Design review of a nanobody against a Burkholderiales UspA domain

The target was a UspA domain-containing protein from Burkholderiales, a member of the universal stress protein family. The sequence used may be one domain of a larger protein.

Target sequence: MYKVLIAIDGSEHANRAIEAVARLPREPGDLEVVLVNVSNPVYYGDIPAPALQQVDEARRLQQERVLEDAAQLLRANGLTLGARHGTSGPVAAEIVELARETGAHLIAMGTRGMGAVGSLFLGSVALNVVHQSPVPVLLVK

The binder was a nanobody (VHH) of 115 residues.

Starting sequence: EVQLVESGGGLVQTGDSLRLSCAASGSKYELRLMAWFRQAPGKQRELVARVLSDGDTLYADFAKVRFTISRDTAKQTVYLQMSSLRPEDTAVYYCAVRERTRLYWGQGTQVTVSS

Modelled complex:
């Protein structure tokens, strides 16, 4: 079973990574997907404690939505979902660690994320994943 | 919001053909993916076929020979041509389209294939 970890963030570039993985030459059932979304770390130094709980809950709900939308898109592209993970922390490091922990053979991701603007060559997350990854990285435009 | 209207379902006999249609309206952005799913009683909803805006198609194994998906971009409509229908094709068929990151679903159209 070939395992592909797909990093998603709700952007069109991340969704194109799902479509690109679906086009890889394979036999049915040869490939399974691990979905990951990493939320940015929340810095709470300036936020009162009651508002902090609301910020964290909103973040978790959005993360769940992003993962569910991606899972439905996987199914609409005929891909098998093996697992999905919502985490928080340094984005590239979390992606790489999950790839190692899950035994992924390939990381797939968009070249740019939600915060990217214009025609930048690569986003900072993508660059850092390529630098740190112990496995091949498929970057999708 | 994207609204989907399915049509073309019905009761047919084994060996018959049907063409399903799904018209999308209310989109503000490109509808990149259009798809058909089906759900037989007591079973999970499963992909039948999908077509991307660049024309790329993908079919479930059971559909590869007997079904053809197509789309008309000008009409924002996706079609499923079903041939050589069998009783096991009996299901509610659902249209799905993707606008940006969200997948929208139709209410479904019943296809019943009698022997």
């Amino acid at each position: 079973m070939y395992k592909v970890l797909i990093a998603i963030d709700g952007s069109e570039h991340a969704n194109r990574a799902i479509e690109a993985v679906a086009r890889l030459p394979r036999e049915p059932g040869d490939l399974e997907v691990v979905l990951v979304n990493v939320s940015n770390p929340v810095y709470y130094g300036d936020i009162p404690a009651p508002a902090l709980q609301q910020v964290d809950e909103a973040r978790r709900l959005q993360q769940e939505r992003v993962l569910e939308d991606a899972a439905q898109l996987l199914r609409a592209n005929g891909l098998t979902l093996g697992a999905r993970h919502g985490t928080s922390g340094p984005v590239a490091a979390e992606i790489v660690e999950l790839a190692r922990e899950t035994g992924a053979h390939l990381i797939a991701m968009g070249t740019r994320g939600m915060g990217a603007v214009g025609s930048l060559f690569l986003g900072s997350v993508a660059l850092n994943v390529v630098h740190q990854s112990p496995v091949p990285v498929l970057l999708v435009k | 919001e994207v609204q989907l209207v399915e049509s073309g379902g019905g009761l047919v006999q084994t060996g018959d053909s049907l063409r399903l249609s799904c018209a999308a309206s209310g989109s503000k952005y490109e509808l990149r993916l259009m798809a058909w799913f089906r759900q037989a009683p007591g079973k999970q909803r499963e992909l039948v076929a999908r077509v991307l805006s660049d024309g790329d198609t993908l079919y479930a194994d059971f559909a590869k020979v007997r079904f053809t998906i197509s789309r008309d971009t000008a009409k924002q409509t996706v079609y499923l041509q079903m041939s050589s229908l069998r009783p096991e094709d009996t299901a509610v068929y659902y249209c799905a389209v993707r606008e940006r990151t969200r997948l929208y679903w139709g209410q479904g159209t019943q296809v019943t294939v009698s022997s």

The site was mostly helical. Target E12, N15, R16, E19 and R23 formed a polar, charged stretch that also included A22. Beside it lay D69, Q72, L73, R75, A76 and N77, with loop residues G10, S11, P28 and G78 at the margins. Numbering is sequential along each chain and follows no antibody scheme.

All structures and binding effects here were computed, and none was confirmed by experiment. A script chose the swaps, and each step was built on and compared with the working design, meaning the best one so far.

The first step was R100G+T101V in the binder's CDR3. R100 had only grazed target E12 and N15, while T101 lay loosely against G10, N15 and D69. The variant was predicted to bind less strongly than the working design and was dropped. It had no reliable pose from which to read contacts. Removing a positive charge and a hydroxyl beside this acidic, polar edge may have hurt, as may glycine's flexibility, but the swaps could not be judged separately.

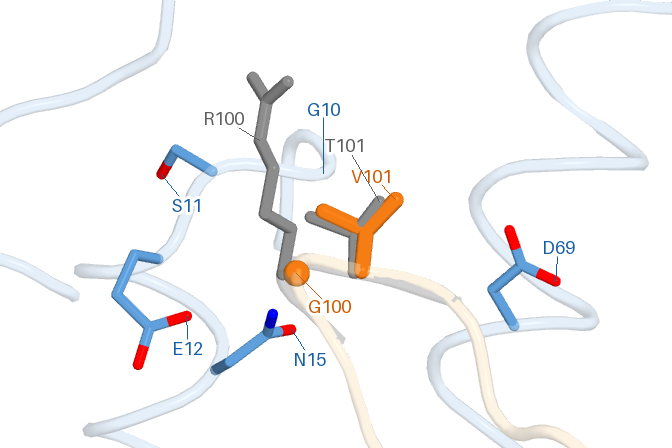
R100G+T101V near target G10, S11, E12, N15 and D69, with old side chains in gray, new ones in orange and target residues in blue. Only one of the repeated predictions is pictured each time, with dashes for its possible hydrogen bonds; the description keeps to bonds found in a majority of the models.

L58K changed a CDR2 leucine that rested against target N77. In modelled binding, the variant was impaired, and leucine stayed. The complex could not be placed with confidence. A flexible, charged lysine may have been a poor substitute for a compact nonpolar surface.

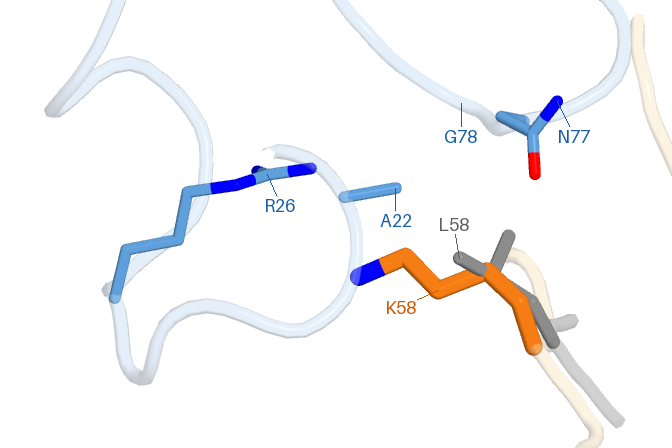
L58K with target A22, R26, N77 and G78.

L103Y replaced the CDR3 leucine that leaned on target Q72. With this swap, predicted binding suffered badly, and it was not kept. No dependable pose emerged, though one possibility was that the rigid ring did not fit the space beside the helix.

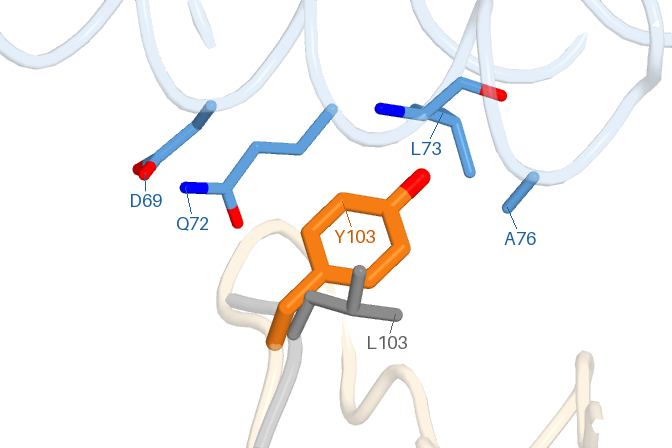
L103Y laid onto the earlier design's pose, with target D69, Q72, L73 and A76.

L103V put a shorter side chain at the same contact with target Q72. Predicted affinity went down sharply, so leucine was retained. The pose was again uncertain. Valine is also nonpolar but branches closer to the backbone, so the two results suggested that this position depended on leucine's particular reach and shape.

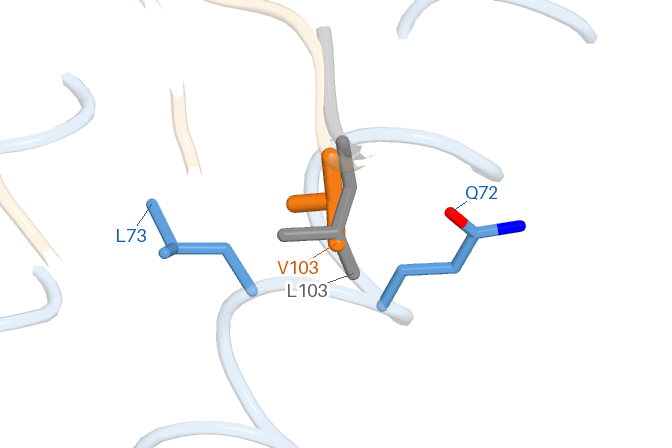
L103V beside target Q72 and L73.

Y29F removed the hydroxyl from a CDR1 tyrosine that had no steady contact with the target. The variant was expected to bind about as strongly as the working design, which stayed as it was. F29 made no lasting contact either, consistent with a position outside the interface.

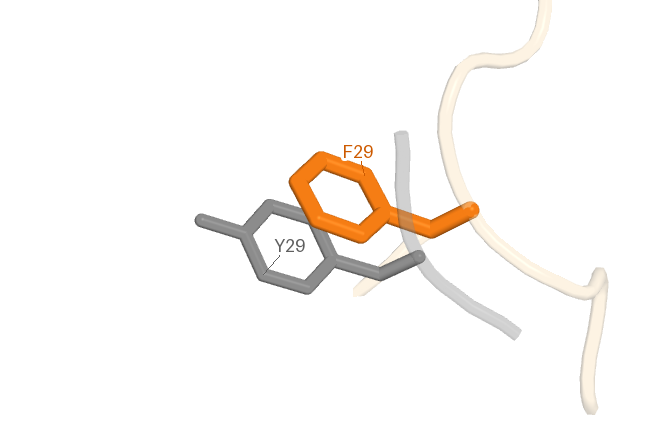
Y29F, with no target residue close enough to be drawn.

R100E+T101S changed the CDR3 pair that lightly brushed the target, R100 at E12 and N15, and T101 at G10, N15 and D69. Computed binding was severely impaired, and the pair was discarded. No trustworthy pose was found. Glutamate near target E12 could have been repelled, and both variants at this spot had lost the arginine, but both had lost the threonine too.

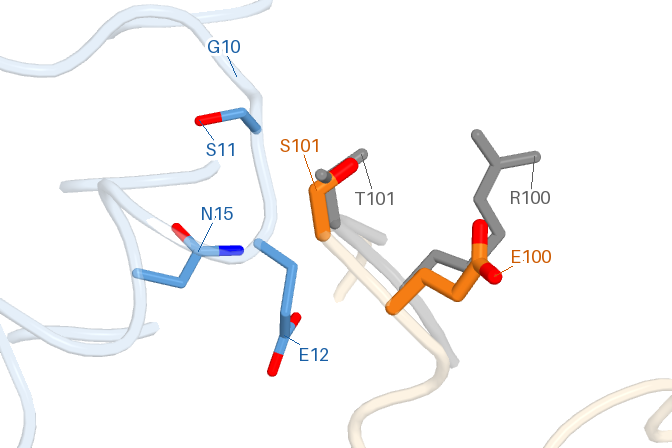
R100E+T101S near target G10, S11, E12 and N15.

R32Y+D56Y replaced two charged binder residues. R32 in CDR1 formed a salt bridge with target E19, and D56 in CDR2 lay against target R23 and paired with its charge. Predicted binding suffered heavily, and neither swap was carried forward. The variant's position on the target was unresolved. Tyrosine cannot form a salt bridge, so lost charge pairing was a plausible cause, though the share of each swap was unknown.

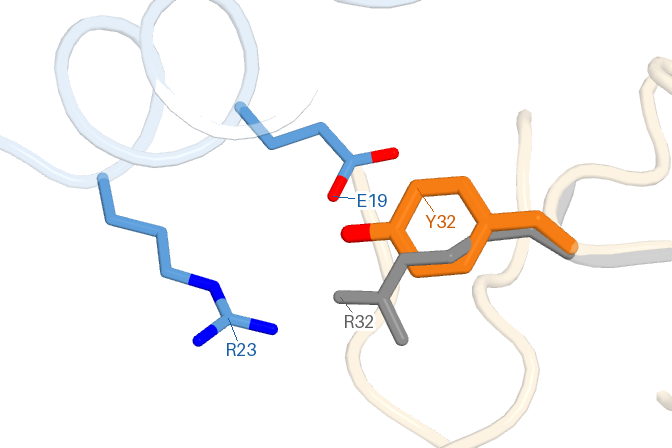
R32Y laid onto the earlier design's pose, with target E19 and R23.

R32G+L52E altered two binder residues that met target E19, R32 through its salt bridge and L52, in CDR2, by lying against it. Predicted affinity fell steeply, and the working design stood. There was no reliable pose. Together the swaps took a positive partner away from E19 and put a negative charge nearby, and either might have been responsible.

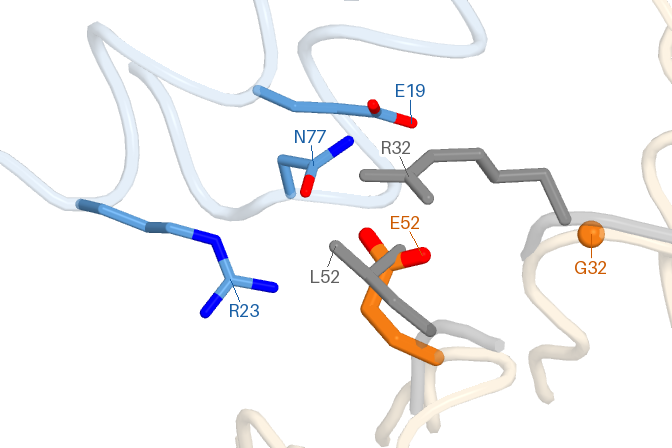
R32G+L52E with target E19, R23 and N77.

R50T+R98N shortened two binder arginines. R50 in CDR2 hydrogen-bonded to target N77, while R98 in CDR3 formed salt bridges with E12 and E19 and rested on L73. The variant was predicted to bind far less strongly and was set aside. Without a credible pose, this step alone could not show which swap mattered.

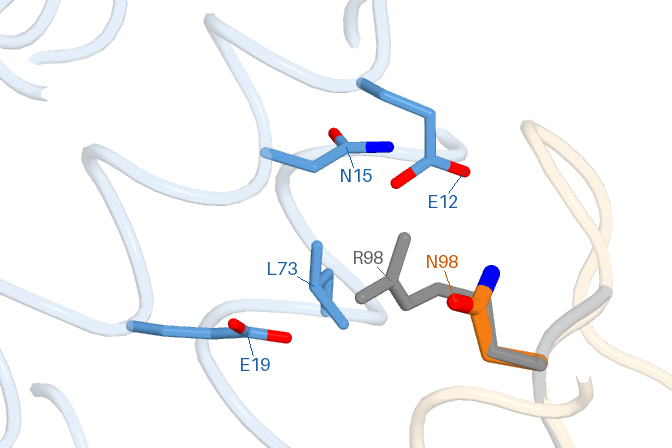
R98N laid onto the earlier design's pose, with target E12, N15, E19 and L73.

R50Q changed only the arginine that hydrogen-bonded to target N77. Modelled binding was greatly impaired, and R50 stayed. The pose was not dependable. Glutamine can also donate hydrogen bonds, so arginine's length or charge seemed important. Losing R50 might therefore have been enough to explain the previous result.

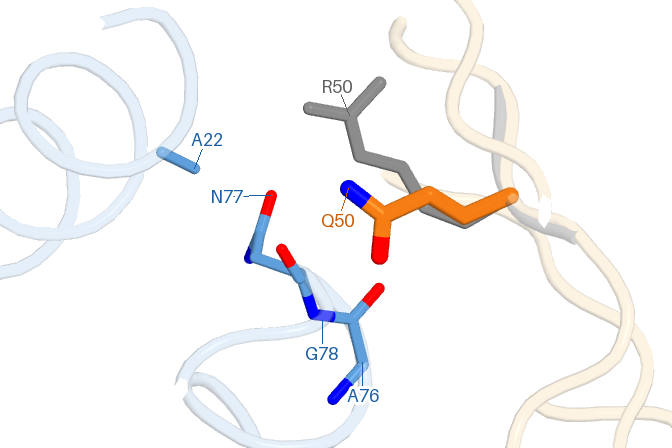
R50Q laid onto the earlier design's pose, with target A22, A76, N77 and G78.

R98W changed only the arginine that bridged to target E12 and E19 and touched L73. Here predicted binding improved greatly, and the variant became the working design. W98 gave up the salt bridges, kept the contact with L73 and also lay against D69. The position may have suited an uncharged side chain next to L73, since partly burying a charge carries a cost that salt bridges do not always repay.

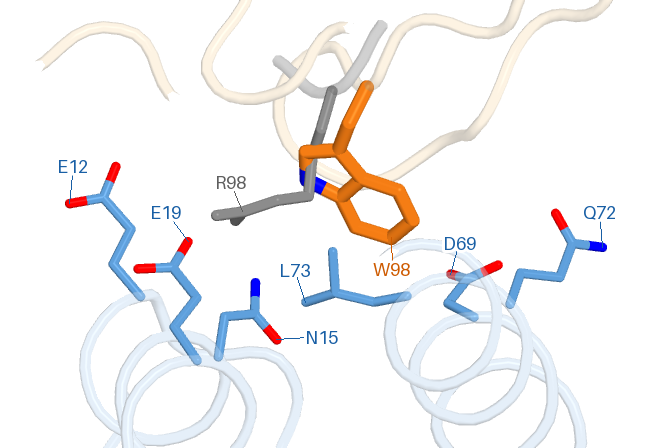
R98W among target E12, N15, E19, D69, Q72 and L73.

L33N, made with W98 now in place, replaced a CDR1 leucine that covered target A76. Predicted affinity dropped a long way, and the swap was rejected. No convincing pose remained. Alanine offers only a methyl group, which would leave a polar amide with little to bond to.

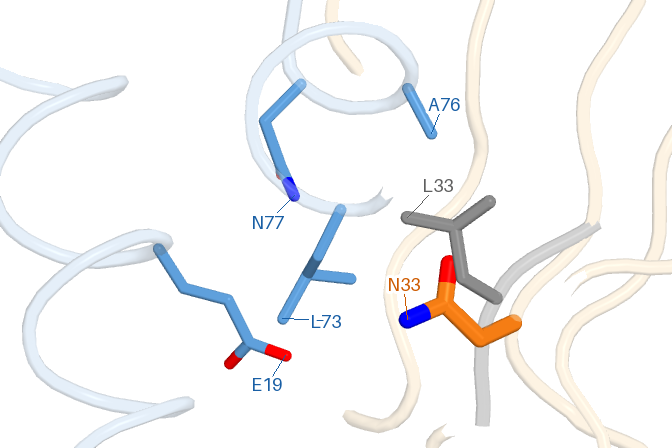
L33N laid onto the earlier design's pose, with target E19, L73, A76 and N77.

L33R put a long, charged side chain in place of the same leucine on target A76. This variant was expected to bind much less strongly, so L33 remained. Its placement was also uncertain. Both polar replacements had fared poorly despite their different sizes, which pointed to a need for nonpolar cover over A76.

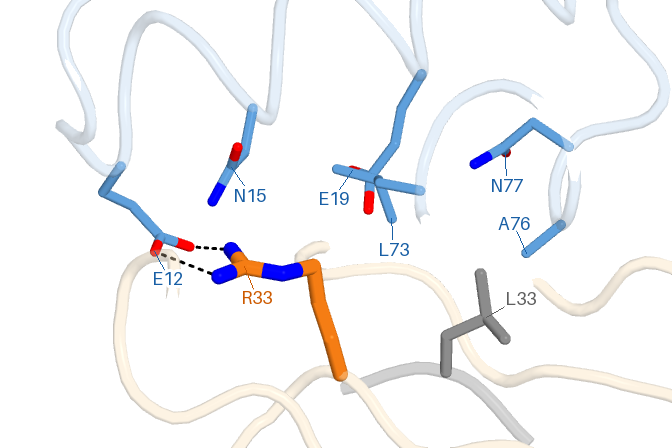
L33R with target E12, N15, E19, L73, A76 and N77.

D56T+L103R changed the binder aspartate paired with target R23 and the leucine that now touched both Q72 and A76. Computed binding was badly impaired, and both swaps were dropped. No reliable pose was obtained. Earlier results at 103 made L103R a likely contributor, but losing the salt bridge could also have counted.

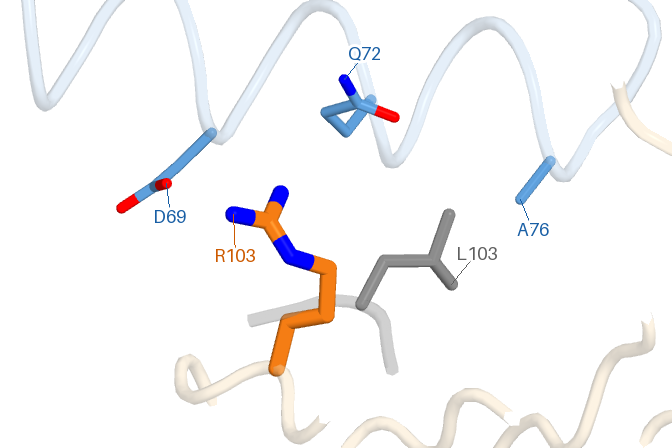
L103R beside target D69, Q72 and A76.

Y29F+W98Q changed the CDR1 tyrosine, still without a steady target contact, and the tryptophan lying on target D69 and L73. Predicted binding improved by a wide margin, and this became the working design with both swaps. F29 stayed clear of the target, and Q98 kept L73 but no longer touched D69. Elsewhere, binder R32 came to rest against target R16, and R100 settled onto E12 and formed a salt bridge with it.

Because Y29F alone had made little difference on the starting design, W98Q was the likelier cause, although it was not tried alone. A slimmer neutral side chain may have preserved the L73 contact while letting nearby arginines approach the target. The similar asparagine had appeared only alongside R50T, so its result did not contradict this reading.

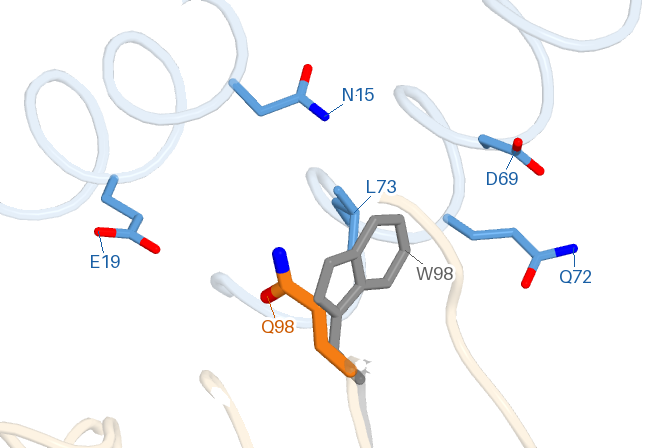
W98Q with target N15, E19, D69, Q72 and L73.

L52D replaced the CDR2 leucine resting on target E19. Predicted affinity went down, and leucine was kept. D52 formed a salt bridge with target R23, but the E19 contact disappeared, as did R32's contact with R16 and R50's hydrogen bond to N77. The new charge pair apparently did not make up for these losses.

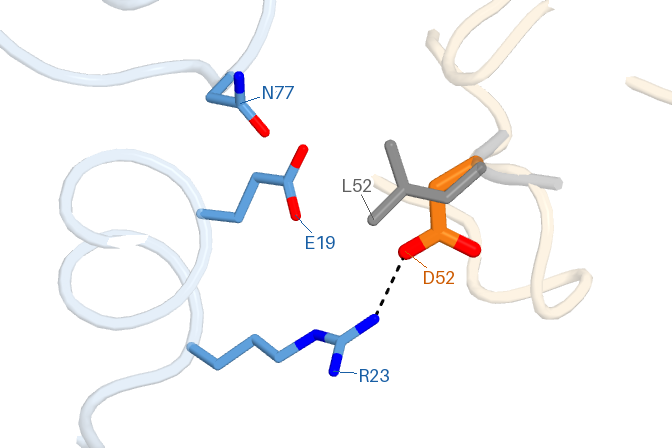
L52D with target E19, R23 and N77.

L52Y put an aromatic ring at the same contact with target E19. The variant was predicted to bind less strongly than the working design and was not adopted. Y52 touched E19, R23 and N77 and hydrogen-bonded to N77. Binder L33 and R50 also came against N77, and R50 traded its original hydrogen bond for one to that residue's backbone. However, R32 lost R16, and framework L47 lost A76. As with aspartate, local gains seemed to come at the expense of the surrounding fit.

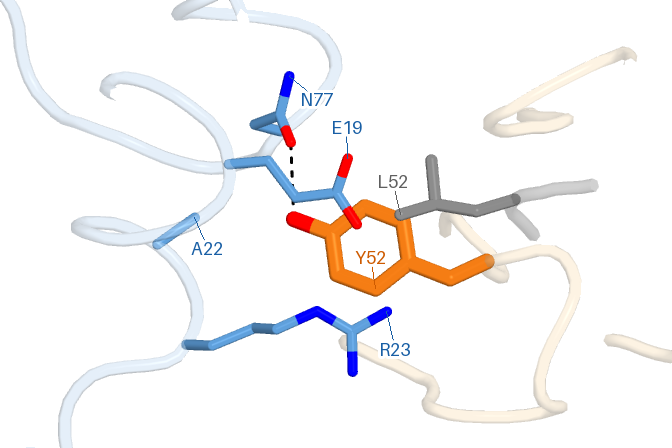
L52Y with target E19, A22, R23 and N77.

R50E reversed the charge of the binder residue hydrogen-bonded to target N77. Modelled binding was severely impaired, and the swap was discarded. The nanobody took a different pose, with E50 hydrogen-bonded to target Y44, outside the original site. Along with the other swaps at 50, this suggested that arginine helped hold the binder in place.

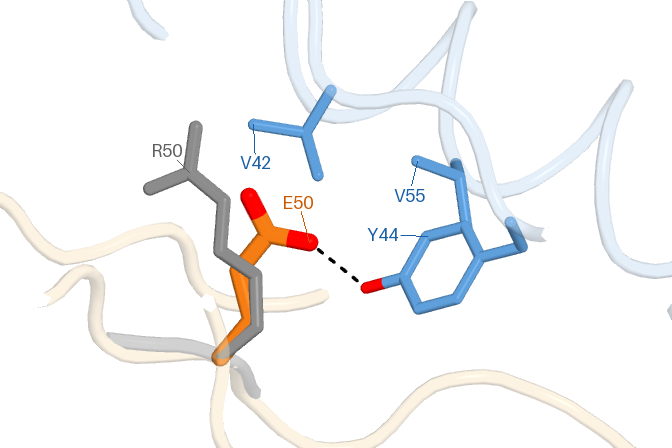
R50E with target V42, Y44 and V55, showing the old binder laid onto the new pose.

The best design overall was the starting nanobody with Y29F+R98Q. It was predicted to bind far more strongly than the start, and its interface was modelled with confidence.

Final sequence: EVQLVESGGGLVQTGDSLRLSCAASGSKFELRLMAWFRQAPGKQRELVARVLSDGDTLYADFAKVRFTISRDTAKQTVYLQMSSLRPEDTAVYYCAVQERTRLYWGQGTQVTVSS

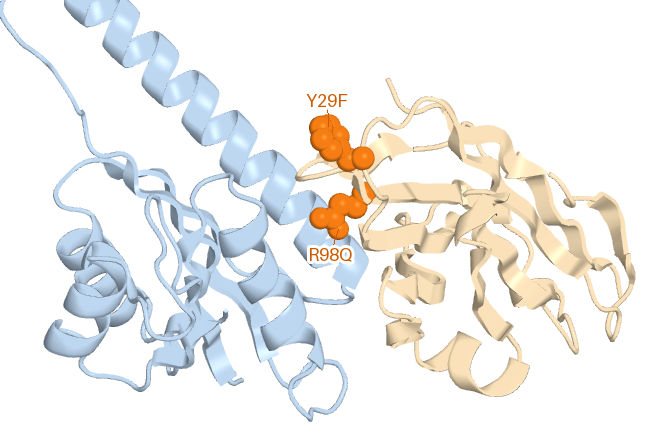
The whole final complex, with the target in pale blue, the binder in pale orange and side chains that differ from the start as orange spheres.

On this target, the predictions favored nonpolar cover over A76, supplied by binder L33 and L103 with framework F37 and L47. L103 also lay against Q72 and L73, and framework W105 hydrogen-bonded to Q72. Target N77 was best served by arginine at 50 and leucine at 58. Next to L73, position 98 did best uncharged, with glutamine in the top design and tryptophan also ahead of arginine.

Along the charged stretch, the favored design paired binder R100 with target E12, R32 with E19, and D54 and D56 with R23, while L52 rested on E19 and T101 on S11 and E12. Support for the individual charges was less direct, since they were changed only in combination or not at all, and R32 also sat near the like charges of R16 and R23. The predictions argued against polar side chains at 33, lysine at 58, and the replacements tried for L103 and R50. They also argued against adding contacts at 52 when that disturbed neighboring ones.